# Shaping an antibody against a Terasakiella polyketide cyclase

A histidine sits on a strand of this target, a polyketide cyclase from Terasakiella (possibly just one domain of it), and the starting antibody Fv gathers side chains from both its chains around that ring. All structures and outcomes here are computed, and none has been tested experimentally.

Target: MYVNSKSLTVNVSAEKLFNFLSTPENLPKWAINYCHSIQKDGDVYRIHGPMGESYFHIKADAQSGVIDMYGGSSKDTLHPFPSRVVTLPDGSAHLTMTCVMMEDLSEDDIKKLEQSFAEEFDMLRQQVTA

Starting Fv: VH: QVQLQESGPGLVAPSQSLSITCTVSGFSLTDYDVNWVRQPPGKGLEWLGMIQSGGETDYNSALKSRLSISKDNSKSQVFLKMNSLHTDDTARYYCARQELTSLDYWGQGTTLTVSS VL: DIVLTQSPASLSASVGETVTITCRASGNVYNVLAWYQQKQGKSPQLLVYYANKLADGVPSRFSGSGSGTQYSLKINSLQPDDFGSYYCQHNFRAIFTFGGGTKLEIK

Co-folded model of the target and the binder:
Amino acid sequence: MYVNSKSLTVNVSAEKLFNFLSTPENLPKWAINYCHSIQKDGDVYRIHGPMGESYFHIKADAQSGVIDMYGGSSKDTLHPFPSRVVTLPDGSAHLTMTCVMMEDLSEDDIKKLEQSFAEEFDMLRQQVTA
Amino acid sequence: QVQLQESGPGLVAPSQSLSITCTVSGFSLTDYDVNWVRQPPGKGLEWLGMIQSGGETDYNSALKSRLSISKDNSKSQVFLKMNSLHTDDTARYYCARQELTSLDYWGQGTTLTVSS
Amino acid sequence: DIVLTQSPASLSASVGETVTITCRASGNVYNVLAWYQQKQGKSPQLLVYYANKLADGVPSRFSGSGSGTQYSLKINSLQPDDFGSYYCQHNFRAIFTFGGGTKLEIK
């Protein structure tokens, strides 16, 4: 099992970052190694990306800043990708996001996954500060 | 059967505003994104912007200050508005449905001429 | 922003010939690239999406290929109905950009 938490601080309001992340249609703008396109499919979203077609939805609560993202290859077996946005004392936004993988990952796979997250967080920062 | 059809004013004077309506059938605007593309006479295609199934919009950065896209899901209509028209805005204007990362169905387009 | 450069800008060919049109991106578009055909006086029609997948109803004599920054559309055994303009387009990061087009004319 692989578990890792990642964080991002950006000089925008938490409301702006939260609204951007909690909008499923924004996923291809930043999660470039996961999602290239997204379309609504009933109560969930259908995405297409480097790994093919999968399903996605978000449970978000603006009051707490919680954004629980769910993804998987089947509508019936979606896995959570929990995150939260908070306001820092200087007024900037801080995101935490936890990745859980049930499979044992090789050291090379872990390195590739972490590089992918870093690239995607850089894209996210660029998108919300533009 | 999926169809999109544009309707607009045809001829508009410079400095005025444009309003074009895209009426769709055979699919729901709550399920698909719709994009606007224009083509000046004898030239290539230029993306203008889009409205997502959920209502969010994105615009070509060069034109963003003059563009507004909205929709009415119950009427199956998407609206393009463009302010401060120039003669360079003379073009055929298309709406197109987005499937995945591409535009799979296009309207016939409507011609706008900007002339005094 | 990623710019798409098509070449050649124009091409003359005879029925039955095979032609290749290229699209170069100024940065990686991760195969998020499509090809369109536009016949004179008509709307564009999707031919290829995601670099190499044929849209429904498109004849198998059309094929797309490429990755990274270099992409191609190949048309085998040209038919009279294939003459017109061809455009590449990317939608990487939900930004739409079209190439400048390639006009394919009958020789």

The prefixes H: and L: mark the antibody's heavy and light chains, each numbered sequentially. Unprefixed residues, such as that histidine, H36, belong to the target. Each variant is built from and compared with the parent, the best design so far.

## 1. H:D58G and L:Y50W

Computed binding drops sharply with H:D58G and L:Y50W. Glycine cannot keep the aspartate's salt bridge to K29, and tryptophan replaces a tyrosine that hydrogen-bonds to H36 and rests against H36 and H48. The variant has no reliable pose, so the cause stays uncertain.

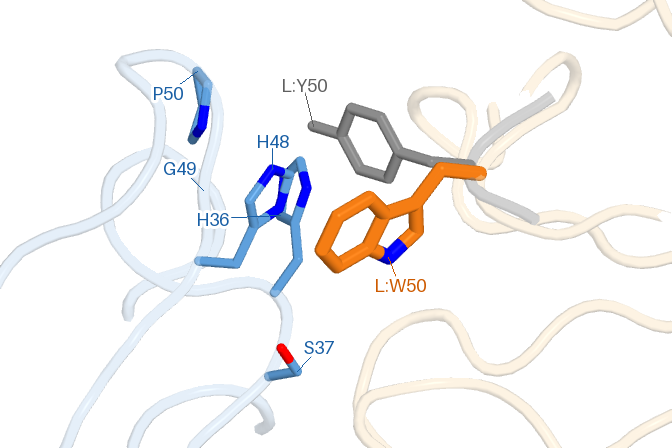
L:Y50W near H36, S37 and H48, with the old side chain gray, the new one orange and target residues blue. The close-ups each come from a single predicted structure, whose polar contacts are dashed; some don't hold up in repeat predictions, and the text doesn't count them.

## 2. H:E56L and L:V32A

Combining H:E56L with L:V32A is predicted to be beneficial. The glutamate lay against T23, whereas leucine meets E25, plausibly a better neighbor for an uncharged side chain. Alanine gives up the valine's contact with H36 and only grazes H48. Elsewhere, H:L100 settles against S37, I38 and R46, while L:Y30 loses its hydrogen bond to E119. Both mutations enter the parent.

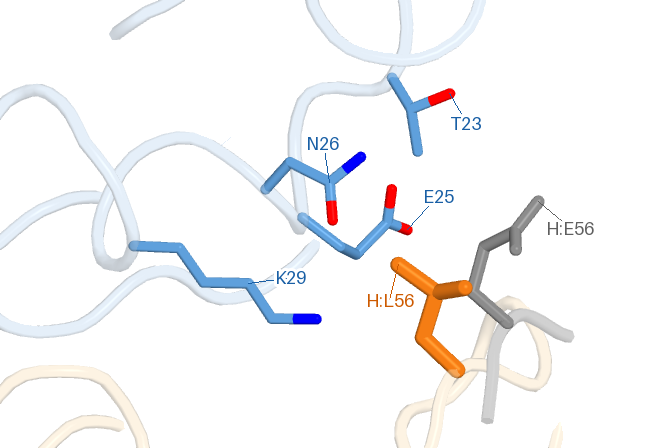
H:E56L with T23, E25, N26 and K29.

## 3. H:L56P and L:Y30R

H:L56P with L:Y30R is predicted to be very harmful. The parent's leucine covers E25, and its tyrosine lies against H36 and P50. Proline may distort CDR-H2, and arginine lacks an aromatic ring, but no trustworthy pose emerges to test either idea.

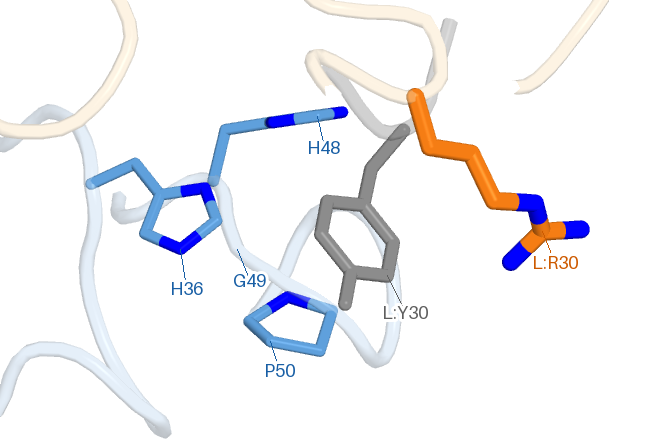
L:Y30R, overlaid on the parent's pose, with H36, H48, G49 and P50.

## 4. H:Q52N and H:T101N

The variant carrying H:Q52N and H:T101N is predicted to bind more weakly. H:N52 still touches E25, but H:N101 abandons the threonine's contact with H48 and just brushes S37. Its neighbor H:L100 loses I47 and E53, suggesting that CDR-H3 sits less snugly on the strands.

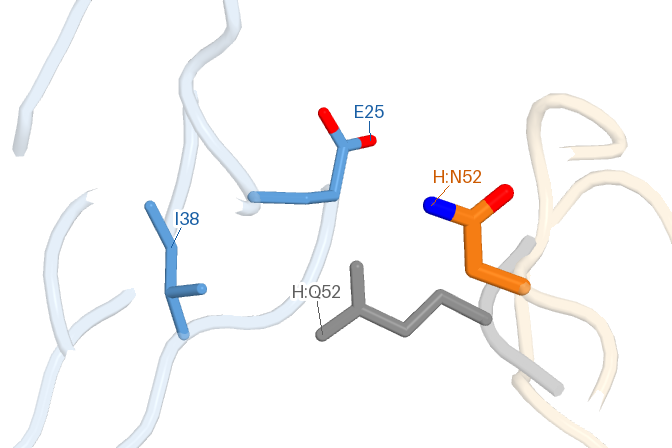
H:Q52N beside E25 and I38.

## 5. H:L56Y and L:R93M

With H:L56Y and L:R93M, the Fv is far less likely to bind, by the model. Tyrosine keeps the E25 contact and adds hydrogen bonds to N26 and K29. Methionine retains I32 and lies against K29 and M123, but the arginine's hydrogen bonds to the backbones of K29 and H36 disappear. New bonds in one place evidently need not offset losses in another.

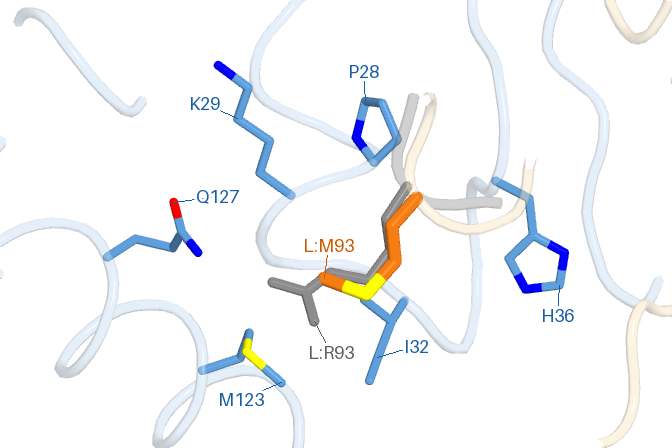
L:R93M among P28, K29, I32, H36 and M123.

## 6. H:Q52N and H:E99W

Pairing H:Q52N with H:E99W is predicted to be deleterious. Asparagine now hydrogen-bonds to the E25 backbone. Tryptophan leans on Q39 and R46 but cannot reproduce the glutamate's salt bridge to R46, a plausible cost even though H:D31 gains one with K40.

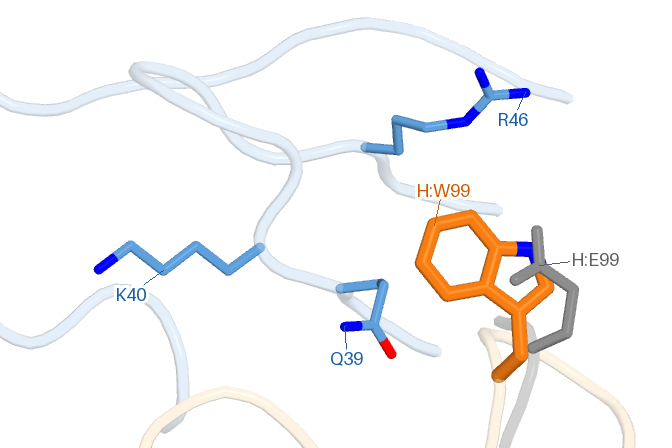
H:E99W with Q39, K40 and R46.

## 7. H:Q98W and L:Y30W

H:Q98W and L:Y30W send computed binding down. H:W98 makes a backbone hydrogen bond to Q39, which the glutamine hardly reached. L:W30 keeps the tyrosine's contacts with H36 and P50 and adds a backbone hydrogen bond to H48. L:N91 loses its bond to S37, but the contacts do not clearly explain the decline.

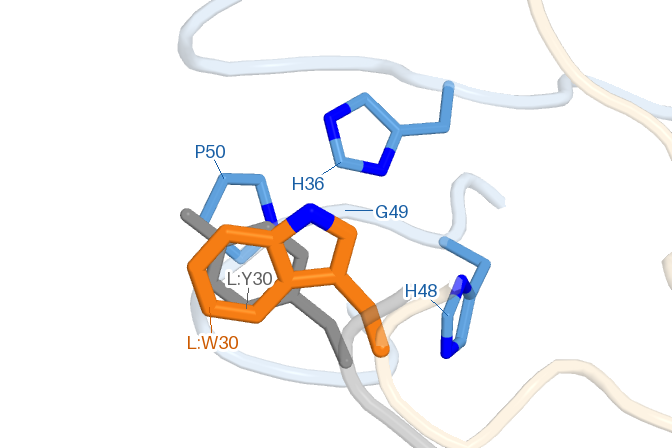
L:Y30W with H36, H48, G49 and P50.

## 8. H:Q52L and L:A94L

The Fv is predicted to bind more tightly with H:Q52L and L:A94L. H:L52 rests on E25 as the glutamine did, and H:S53 and H:G54 gain hydrogen bonds to that residue. L:L94 lies against P28 and K29, nonpolar surface the alanine was probably too short to cover. The H:D58 salt bridge to K29 goes, and H:D33 now sits close to the like-charged E25. This variant becomes the parent.

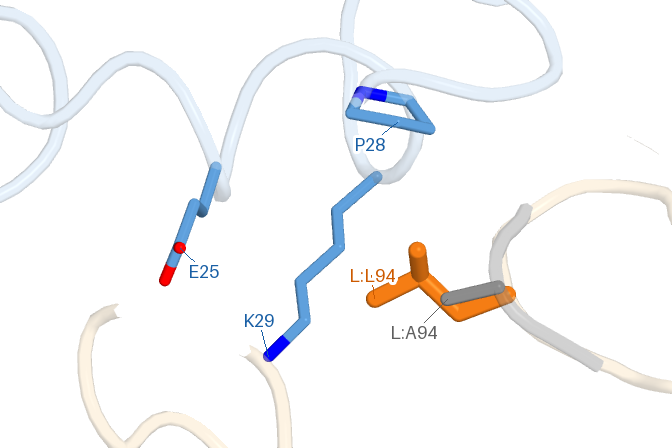
L:A94L with E25, P28 and K29.

## 9. H:Y32H and H:L56I

H:Y32H plus H:L56I is predicted to be neutral. Histidine, like tyrosine, only skims Q39, while isoleucine keeps the E25 contact and adds N26. Similar shapes seem to do similar jobs, and the parent stays.

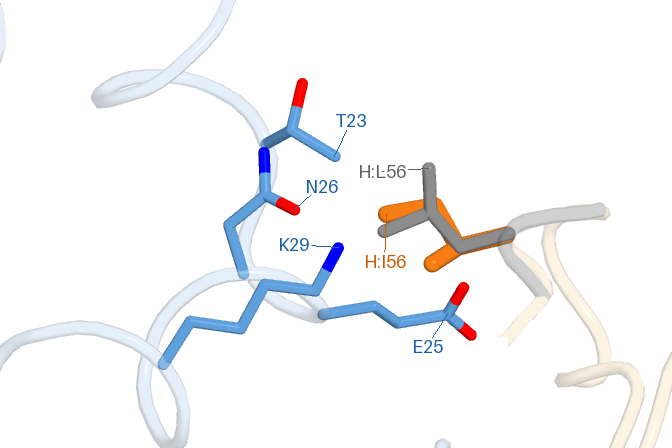
H:L56I with T23, E25, N26 and K29.

## 10. H:L56W and L:R93A

Computed binding falls steeply for H:L56W with L:R93A. Tryptophan leaves E25 for T23 and N26. Alanine preserves the main-chain bond to H36 but loses the arginine's hold on I32 and the K29 backbone. As in variant 5, an aromatic at H:56 accompanies removal of the arginine, so their effects cannot be separated.

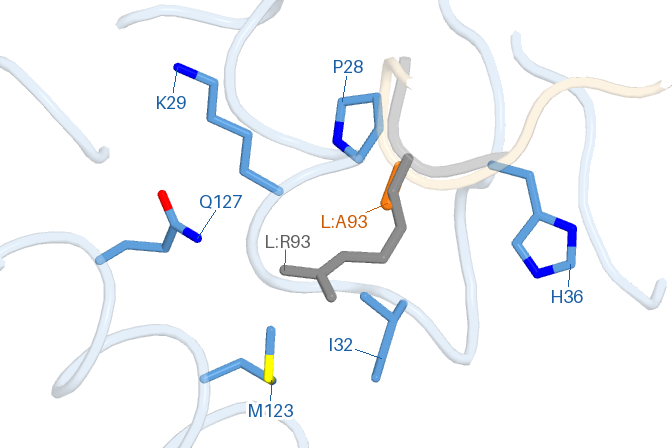
L:R93A among P28, K29, I32, H36 and M123.

## 11. H:D33N and H:S102Y

Together, H:D33N and H:S102Y are predicted to be helpful. Asparagine removes the negative charge near E25 and hydrogen-bonds to the I38 backbone. Neither serine nor tyrosine at H:102 makes lasting target contact, so charge relief and the new bond are the likelier explanation, though neither mutation is tested alone. Both are carried forward.

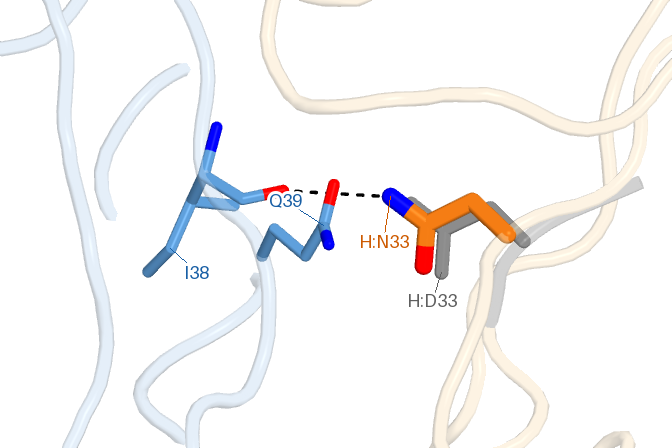
H:D33N beside I38 and Q39.

## 12. H:T101S and L:Y50D

H:T101S with L:Y50D makes binding less likely, by the model. Serine trades the threonine's H48 contact for a hydrogen bond to S37. The tyrosine lay against H48 and E53 and hydrogen-bonded to E53. Aspartate, shorter and sharing the charge of E53, keeps none of this.

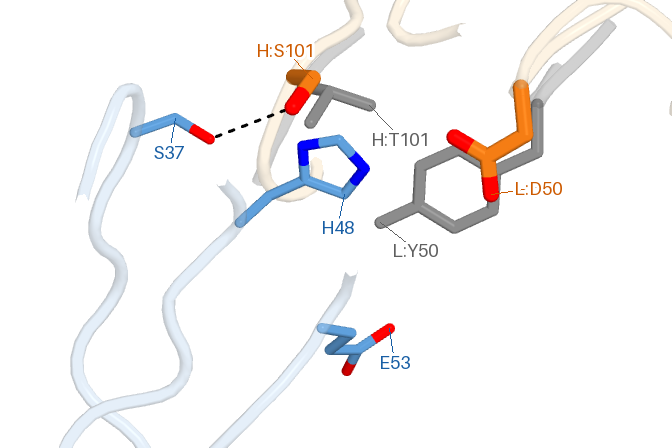
H:T101S and L:Y50D with S37, H48 and E53.

## 13. H:S53I and L:Y30P

The combination of H:S53I and L:Y30P is predicted to be strongly deleterious. Isoleucine has no hydroxyl to offer E25, and proline replaces the ring that covered H36 and P50. With no dependable pose, these remain possible causes only.

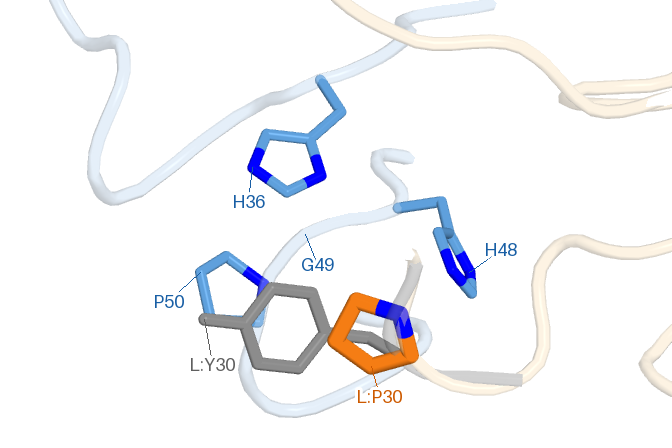
L:Y30P with H36, H48, G49 and P50.

## 14. H:T30Q and L:F92Q

H:T30Q and L:F92Q leave computed binding about level. H:30 only grazes K40 either way, and L:Q92 rests on H36 as phenylalanine did, suggesting that this contact needs no aromatic ring. L:R93 loses its bond to the K29 backbone, while L:N91 gains a backbone bond to S37. The parent is retained.

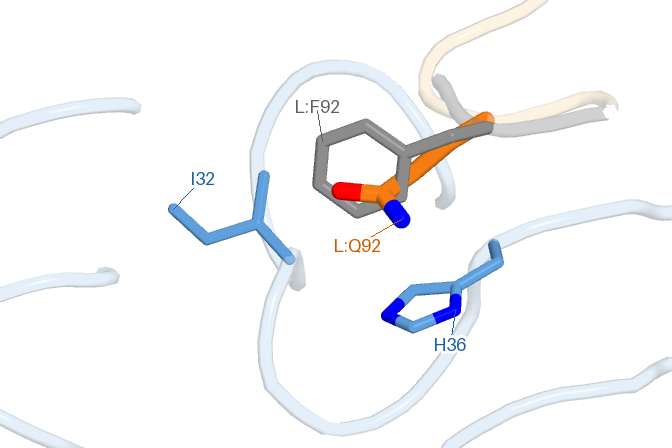
L:F92Q beside I32 and H36.

## 15. H:T57E and H:E99H

Introducing H:T57E and H:E99H is predicted to be harmful. H:57 loses its faint contact with K29, and histidine at H:99 reduces the R46 salt bridge to a hydrogen bond. Alongside variant 6, this suggests that R46 prefers a negatively charged partner.

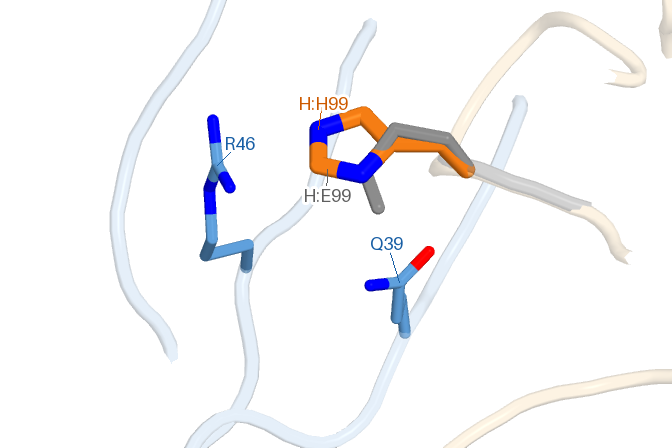
H:E99H with Q39 and R46.

## 16. L:Y30L and L:Y50H

Weaker binding is predicted for L:Y30L with L:Y50H. Leucine keeps P50 but loses H36. Histidine scarcely reaches E53, giving up the tyrosine's hydrogen bond there and its contact with H48. Both replacements may simply be too short.

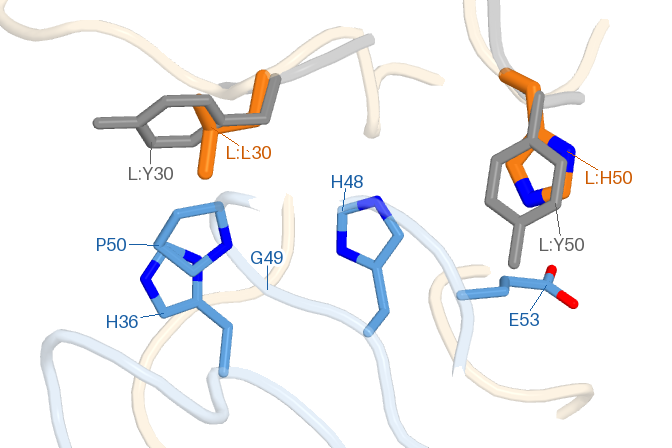
L:Y30L and L:Y50H with H36, H48, P50 and E53.

## 17. H:G55N and H:L100Y

Computed binding goes down heavily with H:G55N and H:L100Y. H:55 remains at the fringe of E25. The leucine nestled among S37, I38, R46, I47, H48 and E53, with a backbone bond to Q39, whereas tyrosine only touches H48 and hydrogen-bonds to E53. Its ring probably fits this hollow poorly, and H:T101 and L:Y50 also lose contacts.

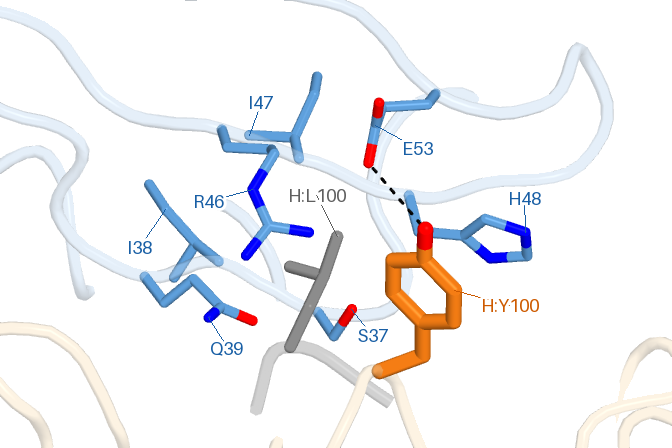
H:L100Y among S37, I38, R46, H48 and E53.

## What this target wants

The best design is variant 11, carrying H:D33N, H:Q52L, H:E56L, H:S102Y, L:V32A and L:A94L. It has a confidently modelled interface and is predicted to bind far better than the starting Fv.

Final Fv: VH: QVQLQESGPGLVAPSQSLSITCTVSGFSLTDYNVNWVRQPPGKGLEWLGMILSGGLTDYNSALKSRLSISKDNSKSQVFLKMNSLHTDDTARYYCARQELTYLDYWGQGTTLTVSS VL: DIVLTQSPASLSASVGETVTITCRASGNVYNALAWYQQKQGKSPQLLVYYANKLADGVPSRFSGSGSGTQYSLKINSLQPDDFGSYYCQHNFRLIFTFGGGTKLEIK

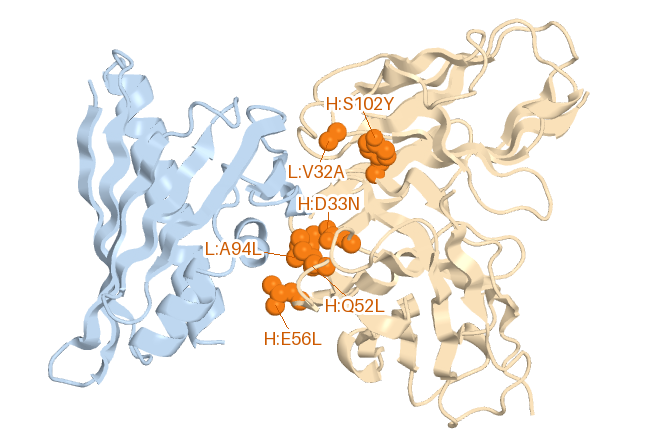
The final complex, with the target pale blue, the binder pale orange and side chains that differ from the start as orange spheres.

Because mutations came in pairs, preferences at single positions are inferences. On the strands, the predictions favor leucine at H:100, an acid at H:99 facing R46, and threonine at H:101 against H48. They also favor tyrosines at L:30, over H36 and P50, and at L:50, reaching H48 and E53.

Around the helical E25, they favor uncharged partners: leucine at H:52, leucine or isoleucine at H:56, and a hydrogen-bonding serine at H:53. Asparagine at H:33 avoids a like charge there while bonding to I38. Leucine at L:94 suits P28 and K29, and arginine at L:93 spans I32 and the K29 backbone.

The predictions argue against prolines at H:56 or L:30, aromatic rings at H:56 or H:100, and shortening or enlarging the contacting tyrosines at L:30 and L:50.